A nanobody against a bacterial HI0074 family protein

The target is a bacterial nucleotidyltransferase substrate binding protein of the HI0074 family.

Target sequence: MLDLRSLKKALEALKIAFEIYDQNLLPDHSPEKIVLRDGVIQRFEFTFELSWKTLKRYLEEYGLEKVDSLNNRDLFRIGFEQGLLDDPEVWFHYLKMRNQSSHVYDDAKATIVFASARNFQQDAQYLIERLEAKIQ

Starting nanobody, numbered sequentially rather than by an antibody scheme: DVQLVESGGGLVQAGGSLGLSCAASGTIAKVNSMGWYRQAPGKQREMVATSFSSGKTIYADSAKGRFTISRDNAKNTVYLQMNSLKPEDTAVYYCNYEEYSRSSSGKEYWGQGTQVTVSS

Predicted complex (target, then binder):
Amino acid sequence: MLDLRSLKKALEALKIAFEIYDQNLLPDHSPEKIVLRDGVIQRFEFTFELSWKTLKRYLEEYGLEKVDSLNNRDLFRIGFEQGLLDDPEVWFHYLKMRNQSSHVYDDAKATIVFASARNFQQDAQYLIERLEAKIQ
Amino acid sequence: DVQLVESGGGLVQAGGSLGLSCAASGTIAKVNSMGWYRQAPGKQREMVATSFSSGKTIYADSAKGRFTISRDNAKNTVYLQMNSLKPEDTAVYYCNYEEYSRSSSGKEYWGQGTQVTVSS
Repeated sequence: MLDLRSLKKALEALKIAFEIYDQNLLPDHSPEKIVLRDGVIQRFEFTFELSWKTLKRYLEEYGLEKVDSLNNRDLFRIGFEQGLLDDPEVWFHYLKMRNQSSHVYDDAKATIVFASARNFQQDAQYLIERLEAKIQ
Repeated sequence: DVQLVESGGGLVQAGGSLGLSCAASGTIAKVNSMGWYRQAPGKQREMVATSFSSGKTIYADSAKGRFTISRDNAKNTVYLQMNSLKPEDTAVYYCNYEEYSRSSSGKEYWGQGTQVTVSS
């Protein structure tokens, strides 16, 4: 029952957003570049949400863990223990960045979130590959 | 209560290198991460590099390939080796320490900052 198609599409959309941002040669403070940055942040937020919800659904459906009332750190720790995440502490960092992404109009916070979103792409790809291996 | 003391800042010519260090002291709880941020005059503070207790590191694009973060857990000290420095790297560099927490409420601490100036 676990469907990875939406998560894969979200990650691809995030990768494309970074490609578009990186190809734009305007200064980072220009209004056009800021709009692109905010678009990247939005795609990071959506992809991150799908990532942890998919992980939680996997743990619920495959009966591997009791997930009744997991906090965020326990979810990521269990995901690591099950071989699905590379590093649970980095995933908690991404949760903090996702929580800060609602402040994209605060340029300082947006810049920090953007830097983390770039590193997130590798970890999201790892999660997808591990989930594919587990459900086969 | 945790205190962070940065050292190693200074003036260096473009293309040069500097090593920063930051020692945490006081009542040290379990570490989640230690890292380096910087703020240039008139600009926003940005992340440079973060080292997690697991050993994983993340870098800002501007630092990747030139800067290396490392830690000595026995000394509660984080280092930033900065190579191939550019005038754009001129900033106050701040050490950040985040305590481990089972919840999202782990406390953060910041150092006073150390000035790095890269001349052309």

All structures and effects on binding described here are computed predictions, not measurements.

The first candidate makes the replacement F52N in CDR2, and the modelled complex seems far more loosely bound. The binder's F52 lies against target residues E89, V90 and H93, whereas the asparagine variant cannot be placed reliably. A small polar amide is probably a poor substitute for the ring covering this helical patch. The starting design remains the baseline, the best design so far.

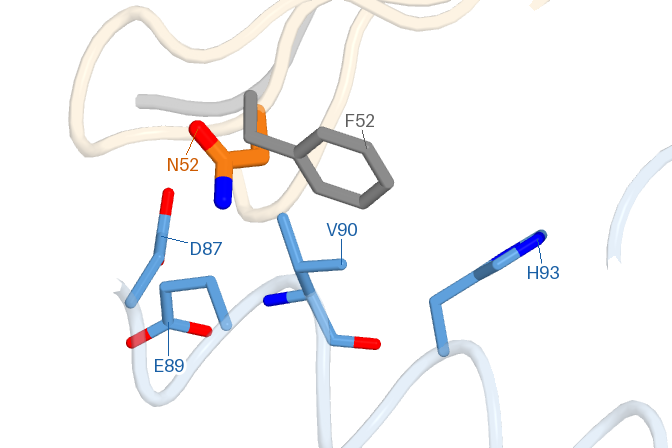
F52N overlaid on the earlier pose near target D87, E89, V90 and H93, with the old side chain gray, the new one orange and target residues blue. Only one of the repeated predictions is pictured each time, with dashes for its possible hydrogen bonds; the description keeps to bonds found in a majority of the models.

The variant combining F52Y with Y100F in CDR3 is predicted to engage the target far less strongly than the baseline. One ring gains a hydroxyl, while the other, originally against target R73 and E89, loses one. No dependable pose emerges, and this pair alone cannot show which replacement is responsible.

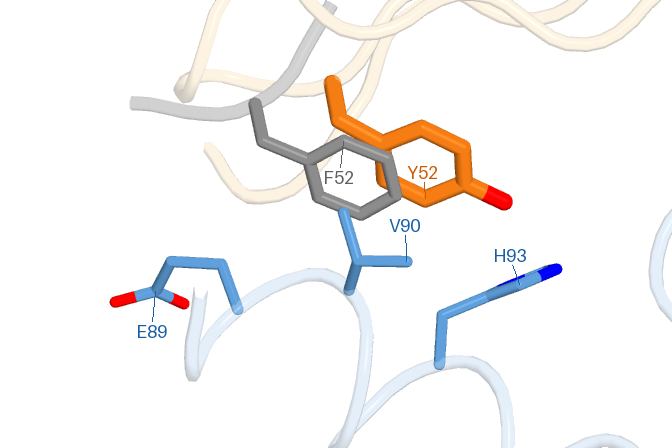
F52Y beside target E89, V90 and H93.

Computationally, the binder carrying S101T and S104G in CDR3 binds more favorably than the baseline. Position 101 trades its backbone hydrogen bond to target R73 for a glancing contact, and position 104 no longer brushes target F92. Elsewhere, binder V31 and Y100 settle against target E89 and F92 respectively, although binder K64 approaches the like charge of target R118. Glycine's flexibility may help the loop resettle, but neither replacement is tested alone. Both enter the baseline.

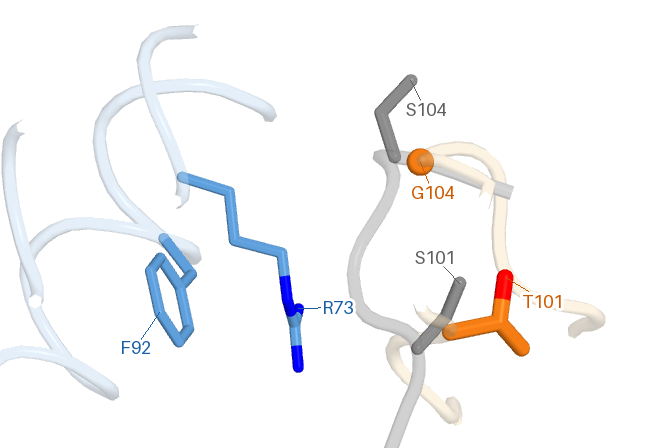
S101T and S104G with target R73 and F92.

If this binder receives K56Y in CDR2, it is expected to bind less strongly. The lysine touches target V90 and forms a salt bridge with target D123. Tyrosine spreads over target D86, D87 and V90 and hydrogen bonds to D123. The added contacts bring no benefit, perhaps because a bulky ring suits this acidic edge poorly, and lysine stays.

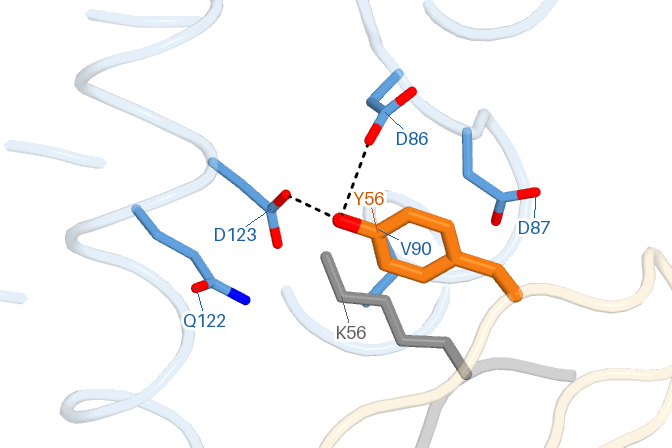
K56Y among target D86, D87, V90 and D123.

Following F52Y and K56G together, predicted binding is greatly reduced. Glycine removes the side chain that reached target V90 and D123, and the complex has no trustworthy arrangement. Both candidates containing F52Y have now fared badly, which casts suspicion on the added hydroxyl without isolating it.

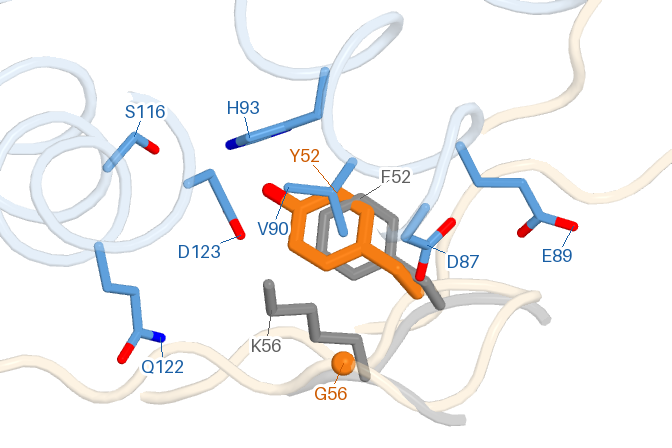
F52Y and K56G overlaid on the earlier pose near target E89, V90, H93 and D123.

With K56S, the modelled complex seems more tightly bound. Serine gives up the salt bridge to target D123 and the contact with V90, and instead hydrogen bonds to D87 in a target loop. Binder F52 regains contact with target E89, and binder K64 is no longer close to target R118. Those two shifts also accompany K56Y, so the short hydroxyl side chain's fit with D87 is the likelier explanation. K56S is carried forward.

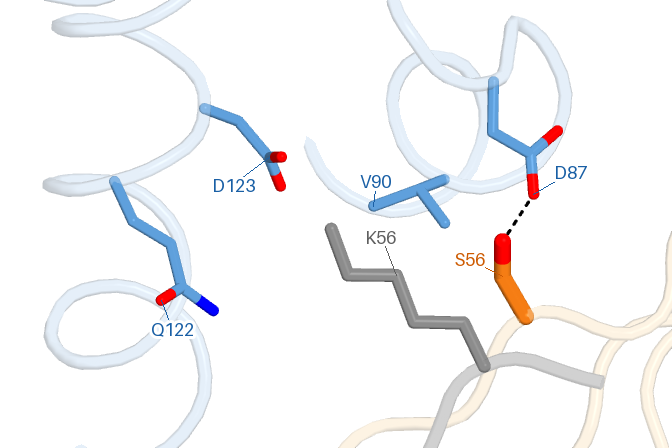
K56S with target D87, V90, Q122 and D123.

The CDR2 variant with S56T and I58L is predicted to engage the target far less strongly than the baseline. Threonine keeps the hydrogen bond to target D87 and adds contact with V90, while leucine, like isoleucine, rests against target N119. These contacts do not explain so large a loss from two conservative replacements. Neither is kept.

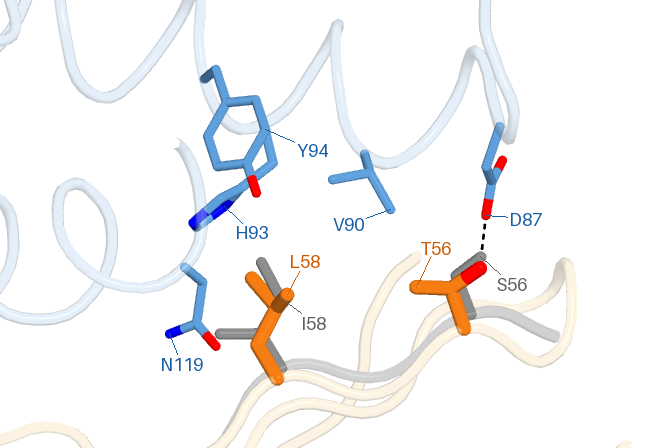
S56T and I58L near target D87, V90, H93 and N119.

In the calculation, the binder carrying S103D binds comparably to the baseline. Neither serine nor aspartate at this CDR3 position makes a lasting contact with the target, so the new charge has no evident partner. The baseline is unchanged.

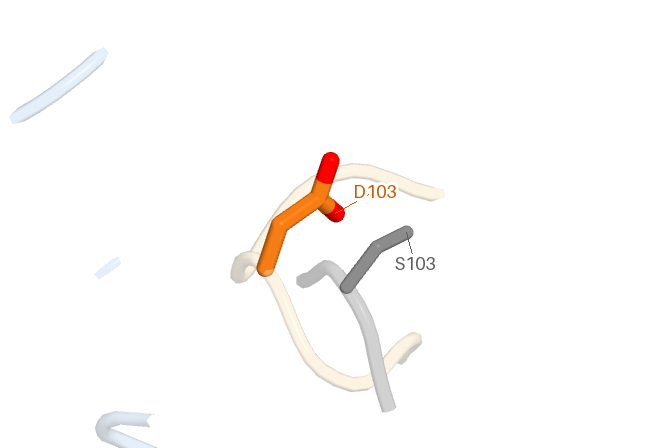
S103D, with no target residue close enough to be drawn.

With R102L in CDR3, the binder is expected to hold the target less strongly. Arginine forms a salt bridge with target D74, whereas leucine only grazes target N71 and R73. A hydrocarbon side chain apparently cannot replace the charge pair on this polar surface, even with a new contact between binder Q44 and target D107. Arginine stays.

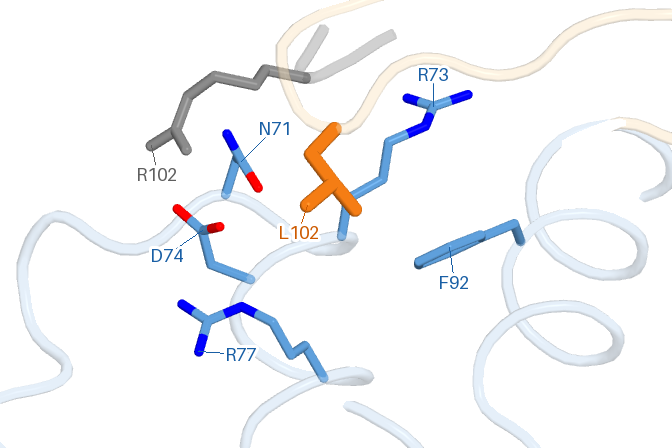
R102L near target N71, R73 and D74.

Following E98T and S103D in CDR3, predicted binding is enhanced. Threonine loses glutamate's salt bridge to target K96 but still lies against that lysine, and D103 lightly touches target N99. Binder Y100 and E108 now also pack against K96, and the backbone of binder G104 hydrogen bonds to N99. Since S103D alone made little difference, E98T is probably needed for the gain, perhaps because its shorter side chain lets its neighbors close around the lysine. Both replacements join the baseline.

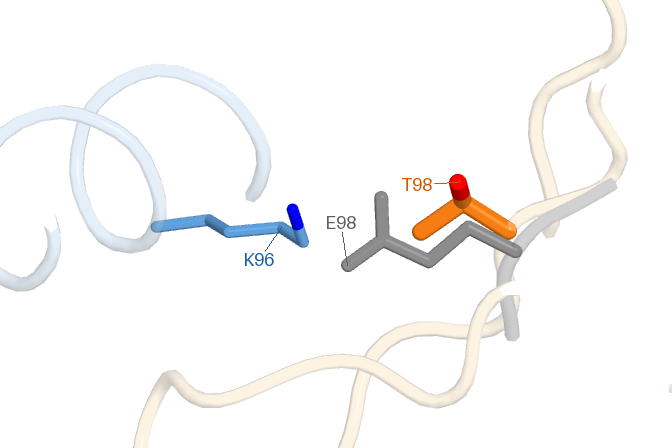
E98T beside target K96.

With E99D, the modelled complex seems about as tightly bound. Neither acid at this CDR3 position engages the target steadily. Binder S56 loses its packing against target D87, and binder G104 its hydrogen bond to target N99, at no apparent cost. The replacement is not adopted.

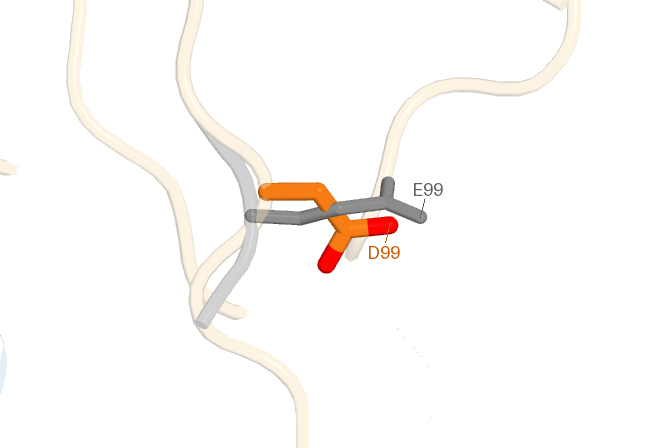
E99D, with no target residue near enough to be drawn.

The variant with D103E and G104E is predicted to engage the target about as strongly as the baseline. Position 103 loses its faint contact with target N99, and position 104 merely skims that residue instead of hydrogen bonding to it. A backbone hydrogen bond from binder T101 to target R73 may offset this and the packing lost at binder S56 and Y100. The baseline stands.

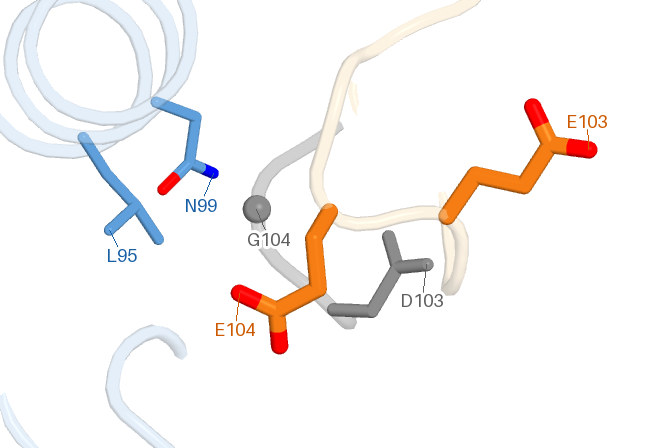
D103E and G104E near target L95 and N99.

Computationally, the binder carrying T98N binds far less favorably than the baseline. Asparagine hydrogen bonds to target K96 where threonine packed against it. Binder E108 and Q44 lose their packing against target K96 and A108 respectively, and binder Y59 loses its backbone hydrogen bond to target N119. Threonine's compact, branched shape may support the wider interface in a way the amide cannot, and it is retained.

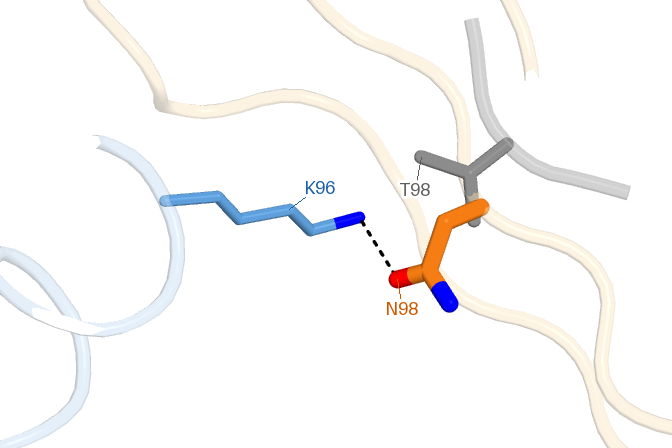
T98N beside target K96.

If the binder receives Y100F alone, it is expected to bind about as strongly. Phenylalanine preserves the backbone hydrogen bond to target R73 and the ring contacts with F92 and H93, losing only the contact with target K96. Tyrosine stays, but its hydroxyl appears dispensable. This further implicates F52Y in the earlier pairing, although the baseline has since changed.

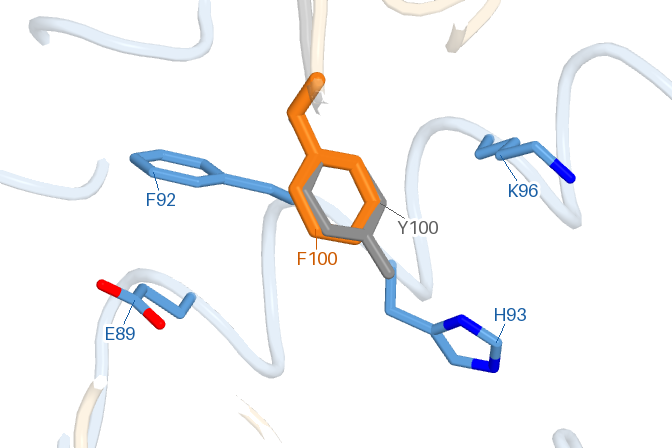
Y100F among target E89, F92, H93 and K96.

Following Y59L in CDR2 and Y100A, predicted binding is sharply reduced. Alanine has only marginal contact with target R73 and F92, where tyrosine bonded to R73 through its backbone and covered F92, H93 and K96. Position 59 also loses its backbone hydrogen bond to target N119. The missing ring at 100 is a plausible cause, but the two effects cannot be separated.

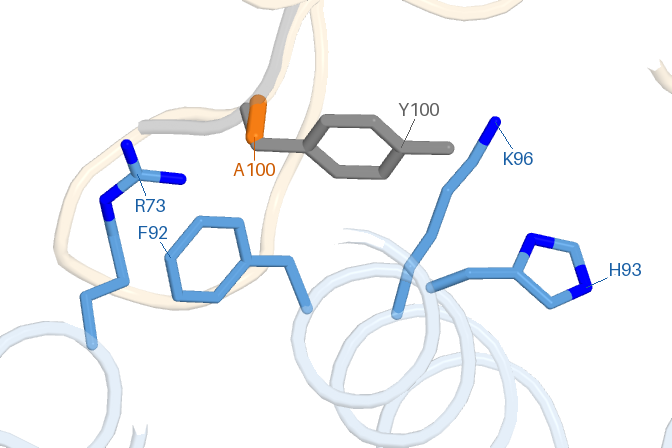
Y100A with target R73, F92, H93 and K96.

With S56G and I58G, the modelled complex seems far more loosely bound, and its geometry becomes uncertain. The replacements remove the hydroxyl that bonds to target D87 and the branched hydrocarbon that lies against target H93 and N119. Two glycines may also make CDR2 too flexible.

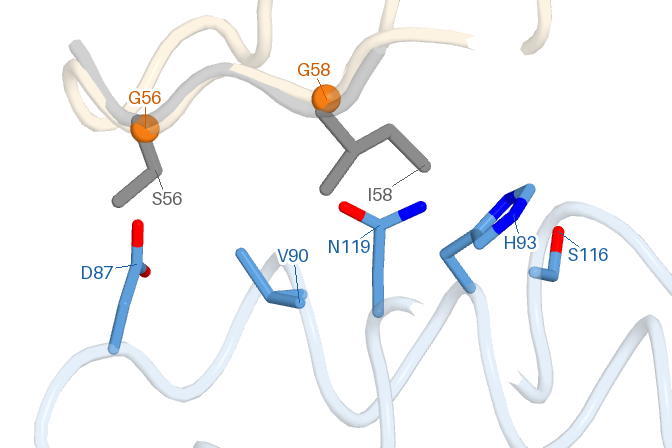
S56G and I58G overlaid on the earlier pose near target D87, V90, H93 and N119.

The T98D variant is predicted to engage the target less strongly than the baseline. Aspartate keeps contact with target K96 and adds a salt bridge, but binder Q44 and S56 lose packing against target A108 and D87, and binder G104 loses its bond to target N99. As with glutamate, pairing charges here seems less useful than the surrounding fit that threonine allows.

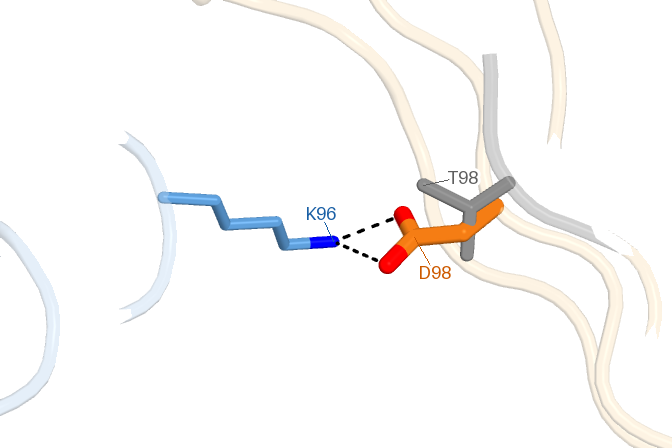
T98D beside target K96.

In the calculation, the binder carrying F52E and S53Y in CDR2 binds far less favorably than the baseline, with no reliable pose. In the baseline, F52 covers target E89, V90 and H93, while S53 makes backbone and side-chain hydrogen bonds to E89. Glutamate could repel that target acid, and tyrosine could crowd it. Either might account for the loss.

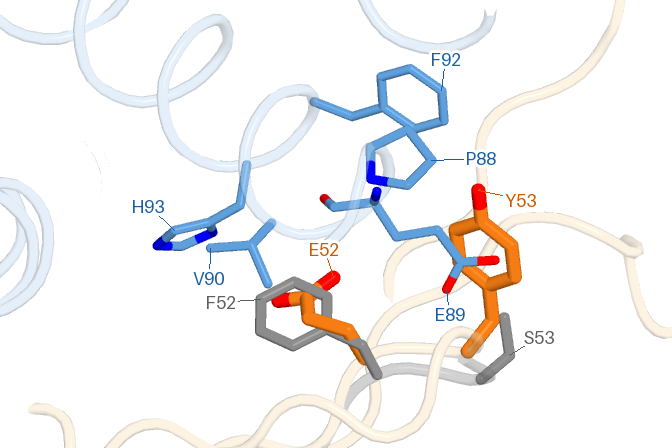
F52E and S53Y overlaid on the earlier pose near target P88, E89, V90, F92 and H93.

The best design overall carries K56S, E98T, S101T, S103D and S104G. It is predicted to bind far better than the starting nanobody, and its interface is modelled with confidence.

Final sequence: DVQLVESGGGLVQAGGSLGLSCAASGTIAKVNSMGWYRQAPGKQREMVATSFSSGSTIYADSAKGRFTISRDNAKNTVYLQMNSLKPEDTAVYYCNYTEYTRDGSGKEYWGQGTQVTVSS

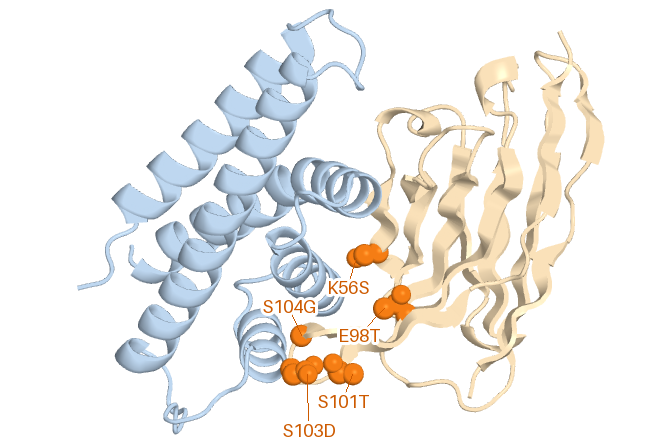
The whole final complex, with the target pale blue, the binder pale orange and side chains that differ from the start as orange spheres.

The predictions favor two aromatic anchors on the target's helical surface from E89 to K96: phenylalanine at binder position 52, and tyrosine or phenylalanine at 100. Beside them, small hydroxyl side chains at binder 53, 54 and 56 suit target D87 and E89. Target K96 is best served by threonine at binder 98, with binder E108 supplying the salt bridge, while target D74 favors arginine over leucine at binder 102. Binder I58 and Y59, which meet target N119, are worth preserving, although neither is tested alone. Binder positions 99, 103 and 104 tolerate the acidic replacements tried.

The predictions argue against polar replacements at binder 52, a bulky ring at 56, an amide or acid at 98, and paired replacements that strip side chains from the contact surface. Against this target, an extra hydrogen bond or salt bridge appears to matter less than preserving the fit of the residues around it.